Q: How can a small helical protein hold on to a surface where exposed aromatic rings sit among acidic side chains? The rings offer nonpolar area to bury, but nearby charges are costly to strip of water unless they find partners. That is the problem at this site on transcription elongation factor GreAB.

The target sequence is: MKRIVVTDRSRLGKLLVGPDARAQASTRLLAMLEASLESALEVDPAAVPGGLVTMNSRVRLVDLESGEEMACSVVYPEDAEFVADGVSIFEPLGMGLIGHHEGDIVDWQSPSGRRRMQIAEVLYQPEQEGAFHQ

The starting minibinder, of 86 residues, is: QVERRKKVLIVLHERFLRIIQGKDKEEVFRKLQELLADLMEFLAETMEDLADTDDPEEKKQYRRFIRFALRMMRLVQSKMARLLAQ

Here is the predicted structure of the unmutated complex.
Amino acid sequence: MKRIVVTDRSRLGKLLVGPDARAQASTRLLAMLEASLESALEVDPAAVPGGLVTMNSRVRLVDLESGEEMACSVVYPEDAEFVADGVSIFEPLGMGLIGHHEGDIVDWQSPSGRRRMQIAEVLYQPEQEGAFHQ
Amino acid sequence: QVERRKKVLIVLHERFLRIIQGKDKEEVFRKLQELLADLMEFLAETMEDLADTDDPEEKKQYRRFIRFALRMMRLVQSKMARLLAQ
Repeated sequence: MKRIVVTDRSRLGKLLVGPDARAQASTRLLAMLEASLESALEVDPAAVPGGLVTMNSRVRLVDLESGEEMACSVVYPEDAEFVADGVSIFEPLGMGLIGHHEGDIVDWQSPSGRRRMQIAEVLYQPEQEGAFHQ
Repeated sequence: QVERRKKVLIVLHERFLRIIQGKDKEEVFRKLQELLADLMEFLAETMEDLADTDDPEEKKQYRRFIRFALRMMRLVQSKMARLLAQ
């Protein structure tokens, strides 16, 4: 069960109905994100657990088959070009990560095929730094 | 010039993420002070570039950089305030 910070849910909801969503993401990905927002449990920003992947969080991932590690930040589309290793919410990995917790395993449809990625660590979470309006 | 400003902004953001991972509160605070000053300088220079261009696409990009830099400045200031309260 995904958990979404209430402020992220609000902004993501506006993004989905905004003017550029269909130009920036497939219809299928948009439907999956919408379904995730509808089914997710809401969390107040002040009560966010430190291991929850929120928008603008940076995570360390481990590929369970190869052992390869990578880091990425889950970002809004408009910020992706400013954030090194930023992954837009309109990309499969970004959509897959949002609302999960440290230790969770996510399936990612990468360019080279499907990969099973474990969220090994949340390296940065804005809510833990008091940044509730990022 | 637009691409140069964008590259600087990316570097500033990476600095922020590295700084807040530090464990020494006094060192983190000092580095945040330095980053804040560099963000203020970046903002001033980018606002000059915005004022100096007639190209609508360049204006759009500079406005995006300014918005992101301002958000980063708020993050830096918030973290500095939290460190002082500890």

A: The binder faces the site with helices 1 and 3. They reach from target F82, with its acidic neighbours E78, D79 and E81, across to target Y124 and E129. Every structure and binding outcome here comes from computation, and none from measurement.

Q: In the binder, R64 on helix 3 forms a salt bridge with target E81, hydrogen bonds to the E78 backbone and rests against F82. What does R64Y do?

A: It is expected to reduce affinity sharply. The binder is modelled in a different position, with Y64 against target E91 and P111. Tyrosine lacks the positive charge that probably helps locate the binder on the acidic patch.

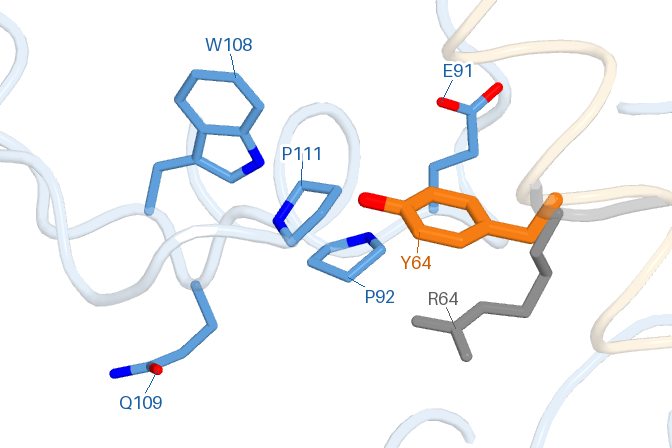
R64Y near target E91, W108 and P111, with the earlier binder overlaid on the mutant's pose; the old side chain is gray, the new one orange and target residues blue. In every panel, a dashed line is a polar contact in that particular model; some don't hold up in repeat predictions, and the text doesn't count them.

Q: Binder F16 lies against target Y124, and binder F68 against target D79, F82 and V83. What about F16L+F68I?

A: A large reduction in affinity is expected, and the mutant has no reliable placement on the target. Smaller aliphatic side chains may cover the site less well than the rings do, though neither edit can be blamed individually.

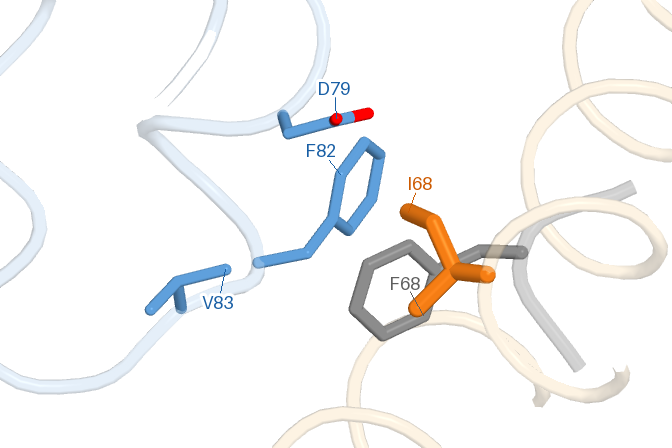
F68I beside target D79, F82 and V83.

Q: Binder K6 runs alongside target E81 and F82. How does K6Y fare?

A: This edit is expected to reduce affinity greatly. No dependable bound arrangement emerges, so the new contacts are unknown. A flexible, positive side chain plausibly suits this acidic edge better than a bulky neutral ring.

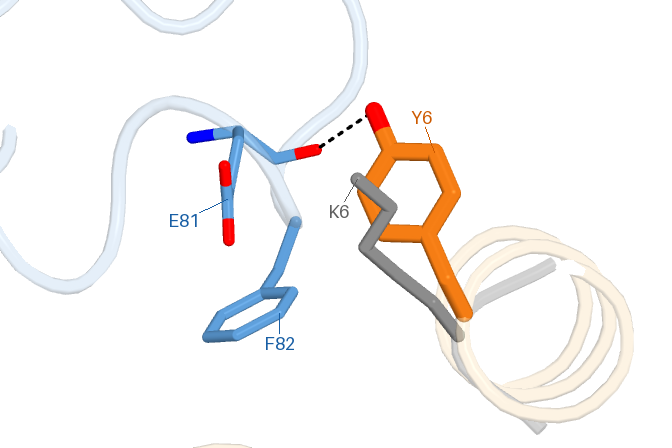
K6Y beside target E81 and F82.

Q: Binder R71 pairs with target D79 but sits near the like charge of target R11. What happens with R71F?

A: Predicted affinity is essentially unchanged, so the starting design remains the current lead. F71 meets target N56, and binder R67 gains a salt bridge to target E78 while itself nearing R11. The bridge from binder E14 to target R58 is among the contacts lost. Gains and losses may cancel.

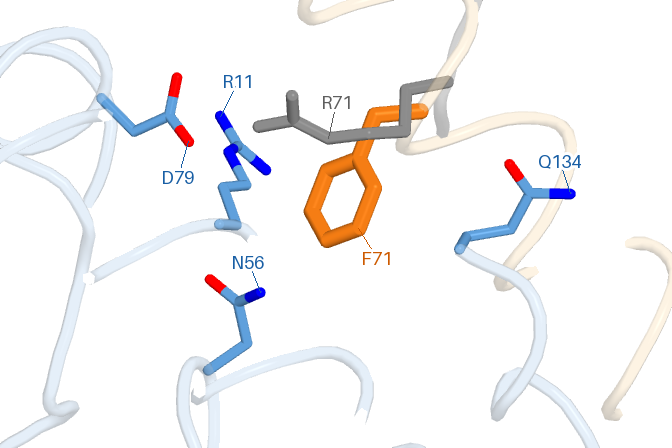
R71F among target R11, N56, D79 and Q134.

Q: Binder H13 touches target V83, while binder L17 touches target R58 and Y124. And H13I+L17E?

A: The pair is expected to reduce affinity severely, leaving the binder's placement uncertain. Putting a carboxylate against an aromatic ring could be costly, as could losing the ring at position 13, but this mutant cannot separate the two.

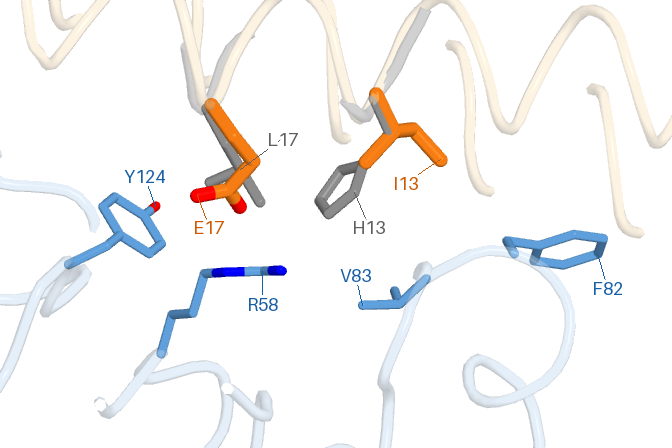
H13I+L17E overlaid on the earlier design's pose, with target R58, F82, V83 and Y124.

Q: What of K6M+F68M, which replaces the binder's lysine beside target E81 and F82 and its phenylalanine over target D79, F82 and V83?

A: Expected affinity falls steeply, and no trustworthy pose appears. Methionine supplies neither a charge nor a flat ring, so nonpolar character alone seems insufficient at one or both positions.

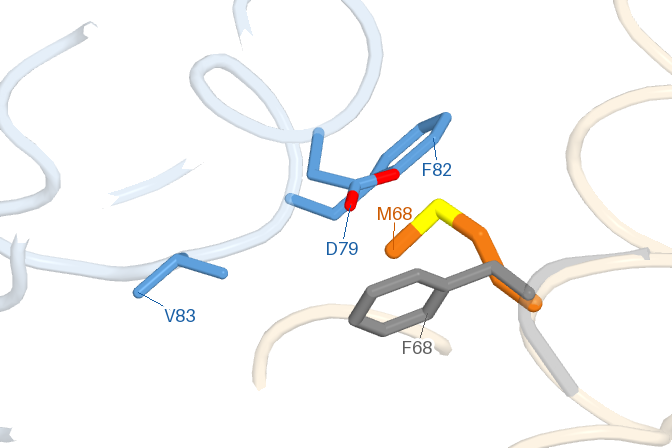
F68M overlaid on the earlier design's pose, with target D79, F82 and V83.

Q: Binder I20 contacts target Y124. Binder R82 hydrogen bonds to the backbone of target Q128 and E129 and lies along E129 and G130. What does I20Y+R82Y give?

A: No appreciable change in affinity is expected. Y20 reaches target Y124 and E129, Y82 finds no lasting partner, and binder E14 loses its bridge to target R58. Either the arginine's bonds matter little or Y20 compensates for them.

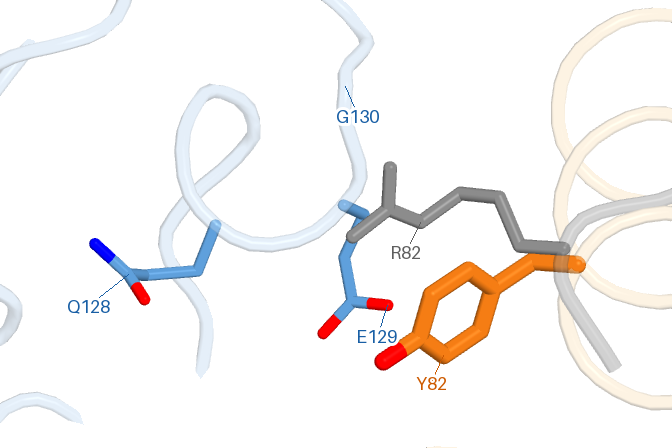
R82Y beside target Q128, E129 and G130.

Q: Binder I10 sits against target F82. How does I10M compare?

A: It is expected to reduce affinity. M10 still meets F82, while the bridge from binder E14 to target R58 disappears. Other mutants lose that bridge with no net cost, so the likelier reason is that branched isoleucine fits the ring more firmly than flexible methionine.

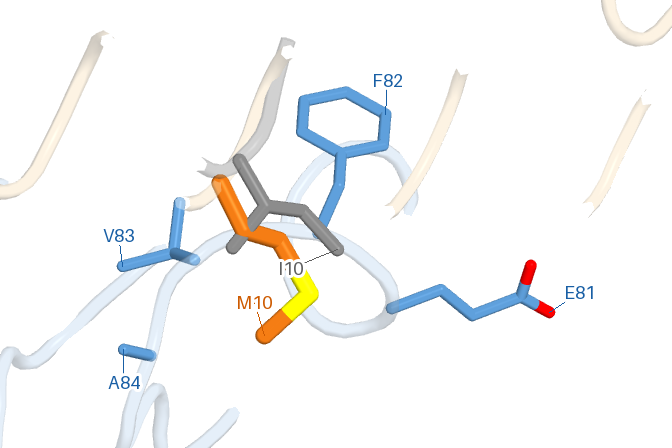
I10M beside target E81, F82, V83 and A84.

Q: And R82K, where the binder's arginine bonds to the backbone of target Q128 and E129?

A: Affinity is expected to stay about level. K82 touches target E129 without those hydrogen bonds, and binder L75 loses contact with target Q134. With no second edit to compensate, this suggests the backbone bonds are dispensable.

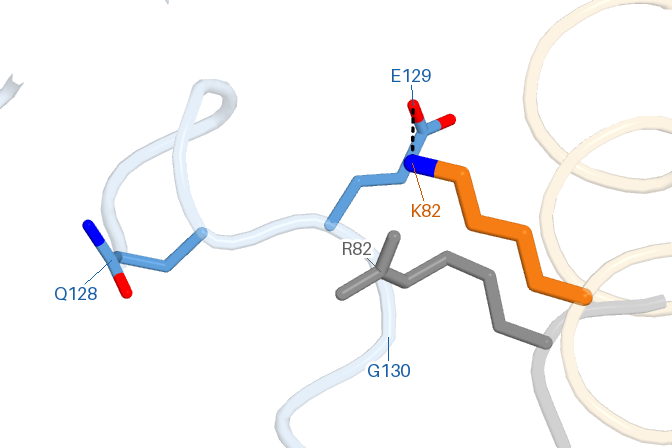
R82K beside target Q128, E129 and G130.

Q: Binder L75 rests on target A131 and Q134, and binder I10 on target F82. What follows from I10M+L75K?

A: Reduced affinity is expected. M10 contacts target F82 and A84, while K75 only grazes target Y124. Since I10M is unfavorable alone, it could account for the result, and the lysine's effect is unclear.

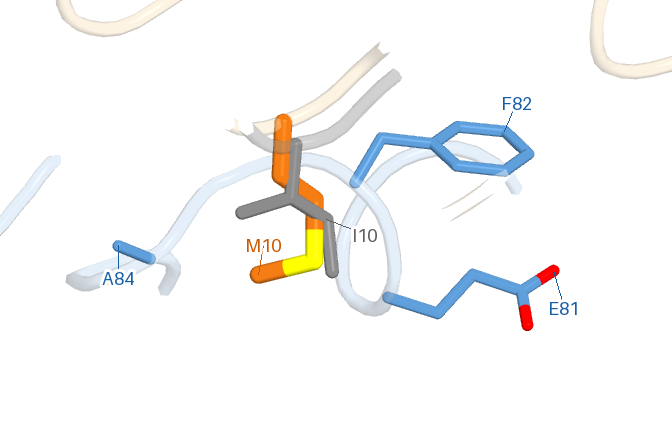
I10M beside target E81, F82 and A84.

Q: Binder Q61 just brushes target E81, and binder R67 has no consistent partner. What about Q61M+R67K?

A: This mutant is expected to enhance affinity, and it becomes the current lead, carrying both edits forward. M61 lightly contacts target E81 and F82, and K67 skims target E78. Such faint contacts do not explain the gain, and neither edit can take the credit alone.

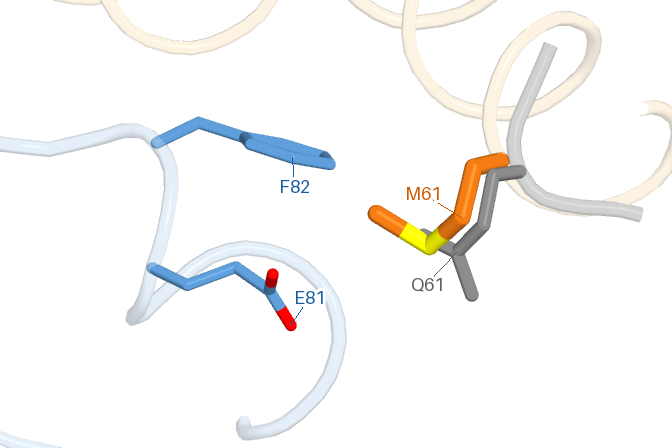
Q61M beside target E81 and F82.

Q: In the current lead, binder F16 still lies against target Y124. What does F16Y do?

A: Enhanced affinity is expected, so F16Y joins the current lead. Y16 keeps the contact with Y124, while binder R71 loses one with target Q134. Tyrosine preserves the ring and adds a hydroxyl that may suit a partly exposed position, although no new bond accounts for the gain.

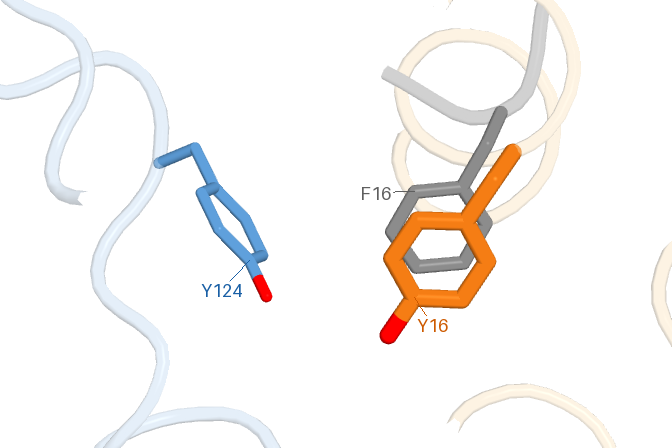
F16Y beside target Y124.

Q: Binder R64 engages target E78, E81 and F82, and binder R82 now bonds to the target E129 backbone and touches G130. How does R64K+R82K fare?

A: Together they are expected to reduce affinity. K64 keeps target E81 and F82 but loses the E78 backbone bond, and K82 bonds to the target Q128 backbone. R82K alone is neutral in the starting design, so suspicion falls on R64K. Arginine's broad guanidinium group can serve several partners more readily than lysine's amine.

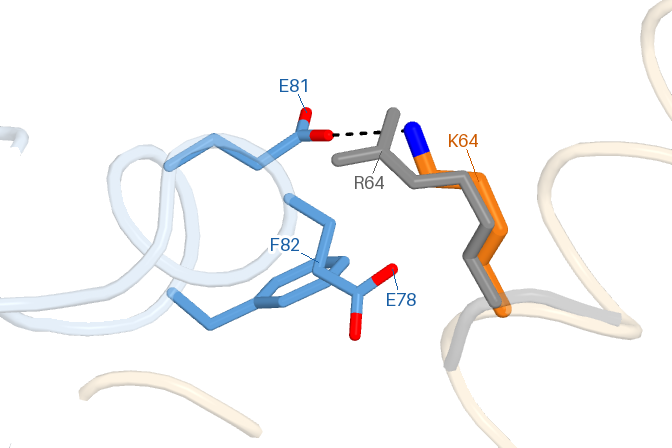
R64K beside target E78, E81 and F82.

Q: What about R64D, at that same binder arginine by target E78, E81 and F82?

A: It is expected to reduce affinity drastically, and the complex cannot be modelled with confidence. Aspartate is short and negative, so it probably forfeits arginine's bonds and is also repelled by the target's glutamates.

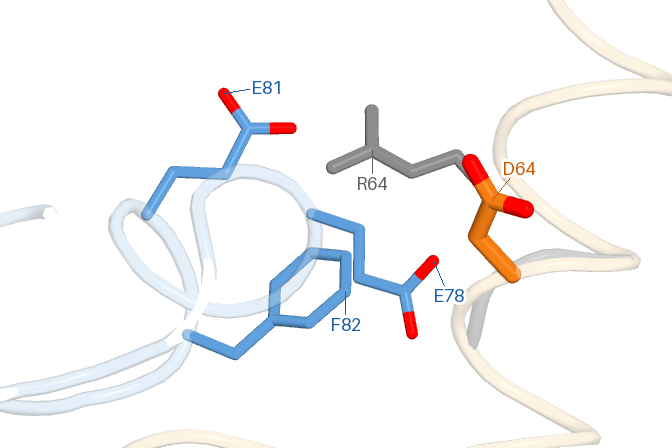
R64D overlaid on the earlier design's pose, with target E78, E81 and F82.

Q: Binder Q21 hydrogen bonds to the backbone of target L123. What happens with Q21F?

A: Expected affinity is reduced. F21 settles against target Y124 and E129, but the backbone bond is gone and binder Y16 no longer meets Y124. The new ring may compete with an existing one while giving up a useful polar contact.

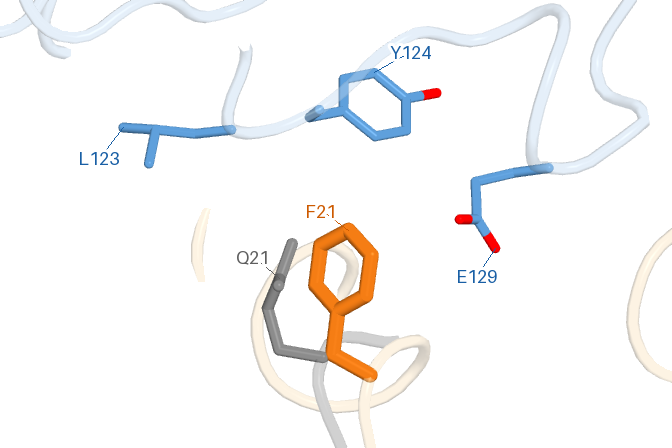
Q21F beside target L123, Y124 and E129.

Q: Binder H13 leans on target V83. How does H13Y compare?

A: The edit is expected to enhance affinity and is kept in the current lead. Y13 retains V83 and adds a hydrogen bond to target Q134. Tyrosine's greater reach probably lets it cover the nonpolar residue while bonding to a polar one.

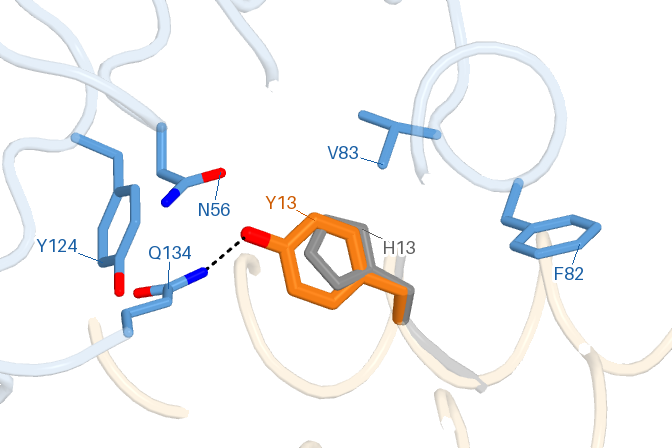
H13Y among target N56, F82, V83, Y124 and Q134.

Q: Binder R82 still bonds to the target E129 backbone and touches G130. What does R82L give?

A: Predicted affinity holds about steady, and the edit is not kept. L82 scarcely reaches target E129, binder F68 loses target V83, and binder E14 nears the like charge of target D85. Position 82 again appears to contribute little.

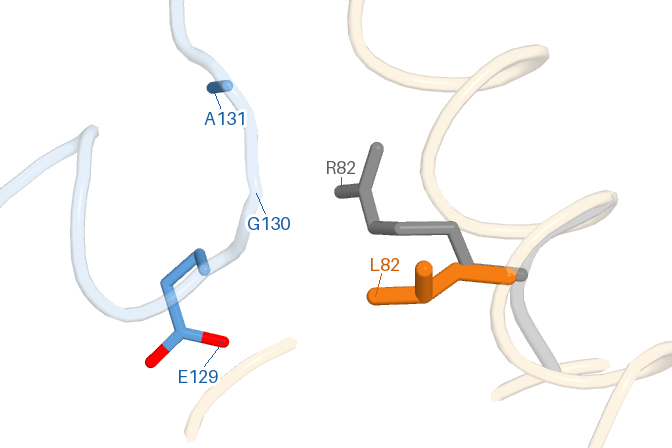
R82L beside target E129, G130 and A131.

Q: Binder L17 now contacts only target Y124. And L17M?

A: It is expected to leave affinity much as it is, so leucine stays. M17 touches target R58 as well as Y124, while binder E14 approaches target D85. Methionine seems an adequate nonpolar substitute, with any gain perhaps offset by that repulsion.

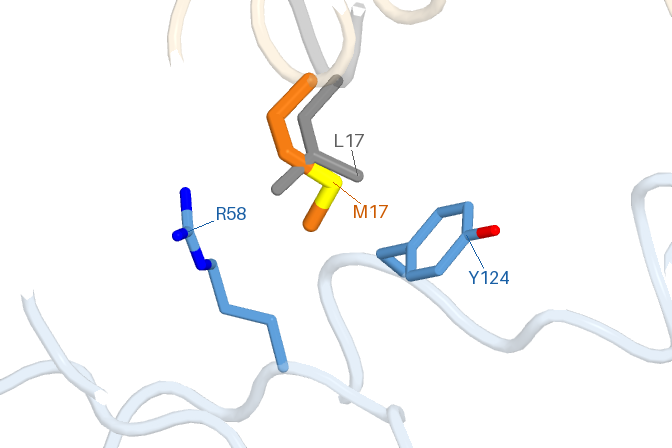
L17M beside target R58 and Y124.

Q: Binder I20 lies against target Y124 and E129, and binder A85 has no regular target contact. What about I20V+A85S?

A: Expected affinity is comparable to that of the current lead, which stands. V20 keeps the same partners, S85 remains unengaged, and binder Y16 gains a hydrogen bond to target Y124. Valine apparently covers enough of this surface, and the added bond brings no evident net benefit.

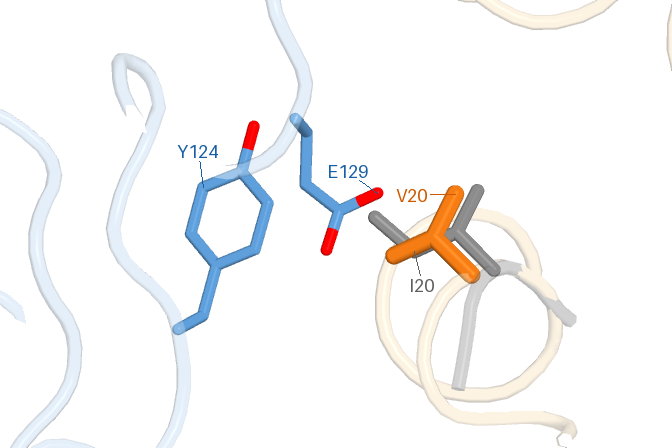
I20V beside target Y124 and E129.

Q: Which design is best overall?

A: The one carrying H13Y+F16Y+Q61M+R67K. Together these edits are expected to enhance affinity greatly over the start, and the interface is predicted with confidence.

Its sequence is: QVERRKKVLIVLYERYLRIIQGKDKEEVFRKLQELLADLMEFLAETMEDLADTDDPEEKKMYRRFIKFALRMMRLVQSKMARLLAQ

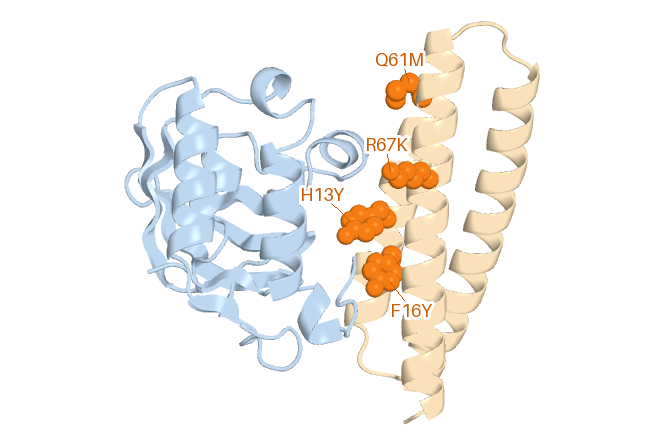
The whole final complex, with the target pale blue, the binder pale orange and side chains that differ from the start as orange spheres.

Q: What does this target want from a binder?

A: The predictions favor a nonpolar cradle around target F82, formed by binder L9, I10, F65 and F68 and edged with positive charge. Binder K6 and R64 both pair with target E81, and arginine at 64 also reaches the E78 backbone. Nearby, binder M61 and K67 are favored as a pair.

Along helix 1, they favor tyrosine at 13 to span target V83 and Q134, tyrosine at 16 with aliphatic side chains at 17 and 20 around target Y124, and glutamine at 21 for the target L123 backbone. Binder R71 and K79 add salt bridges, though position 71 also accepts phenylalanine, and position 82 tolerates varied chemistry.

The predictions disfavor tyrosine at binder position 6, tyrosine or aspartate at 64, methionine at 10 and phenylalanine at 21. They also caution against lysine at 64, removing the rings at 13, 16 or 68, and an acid at 17, though that evidence comes only from combined edits.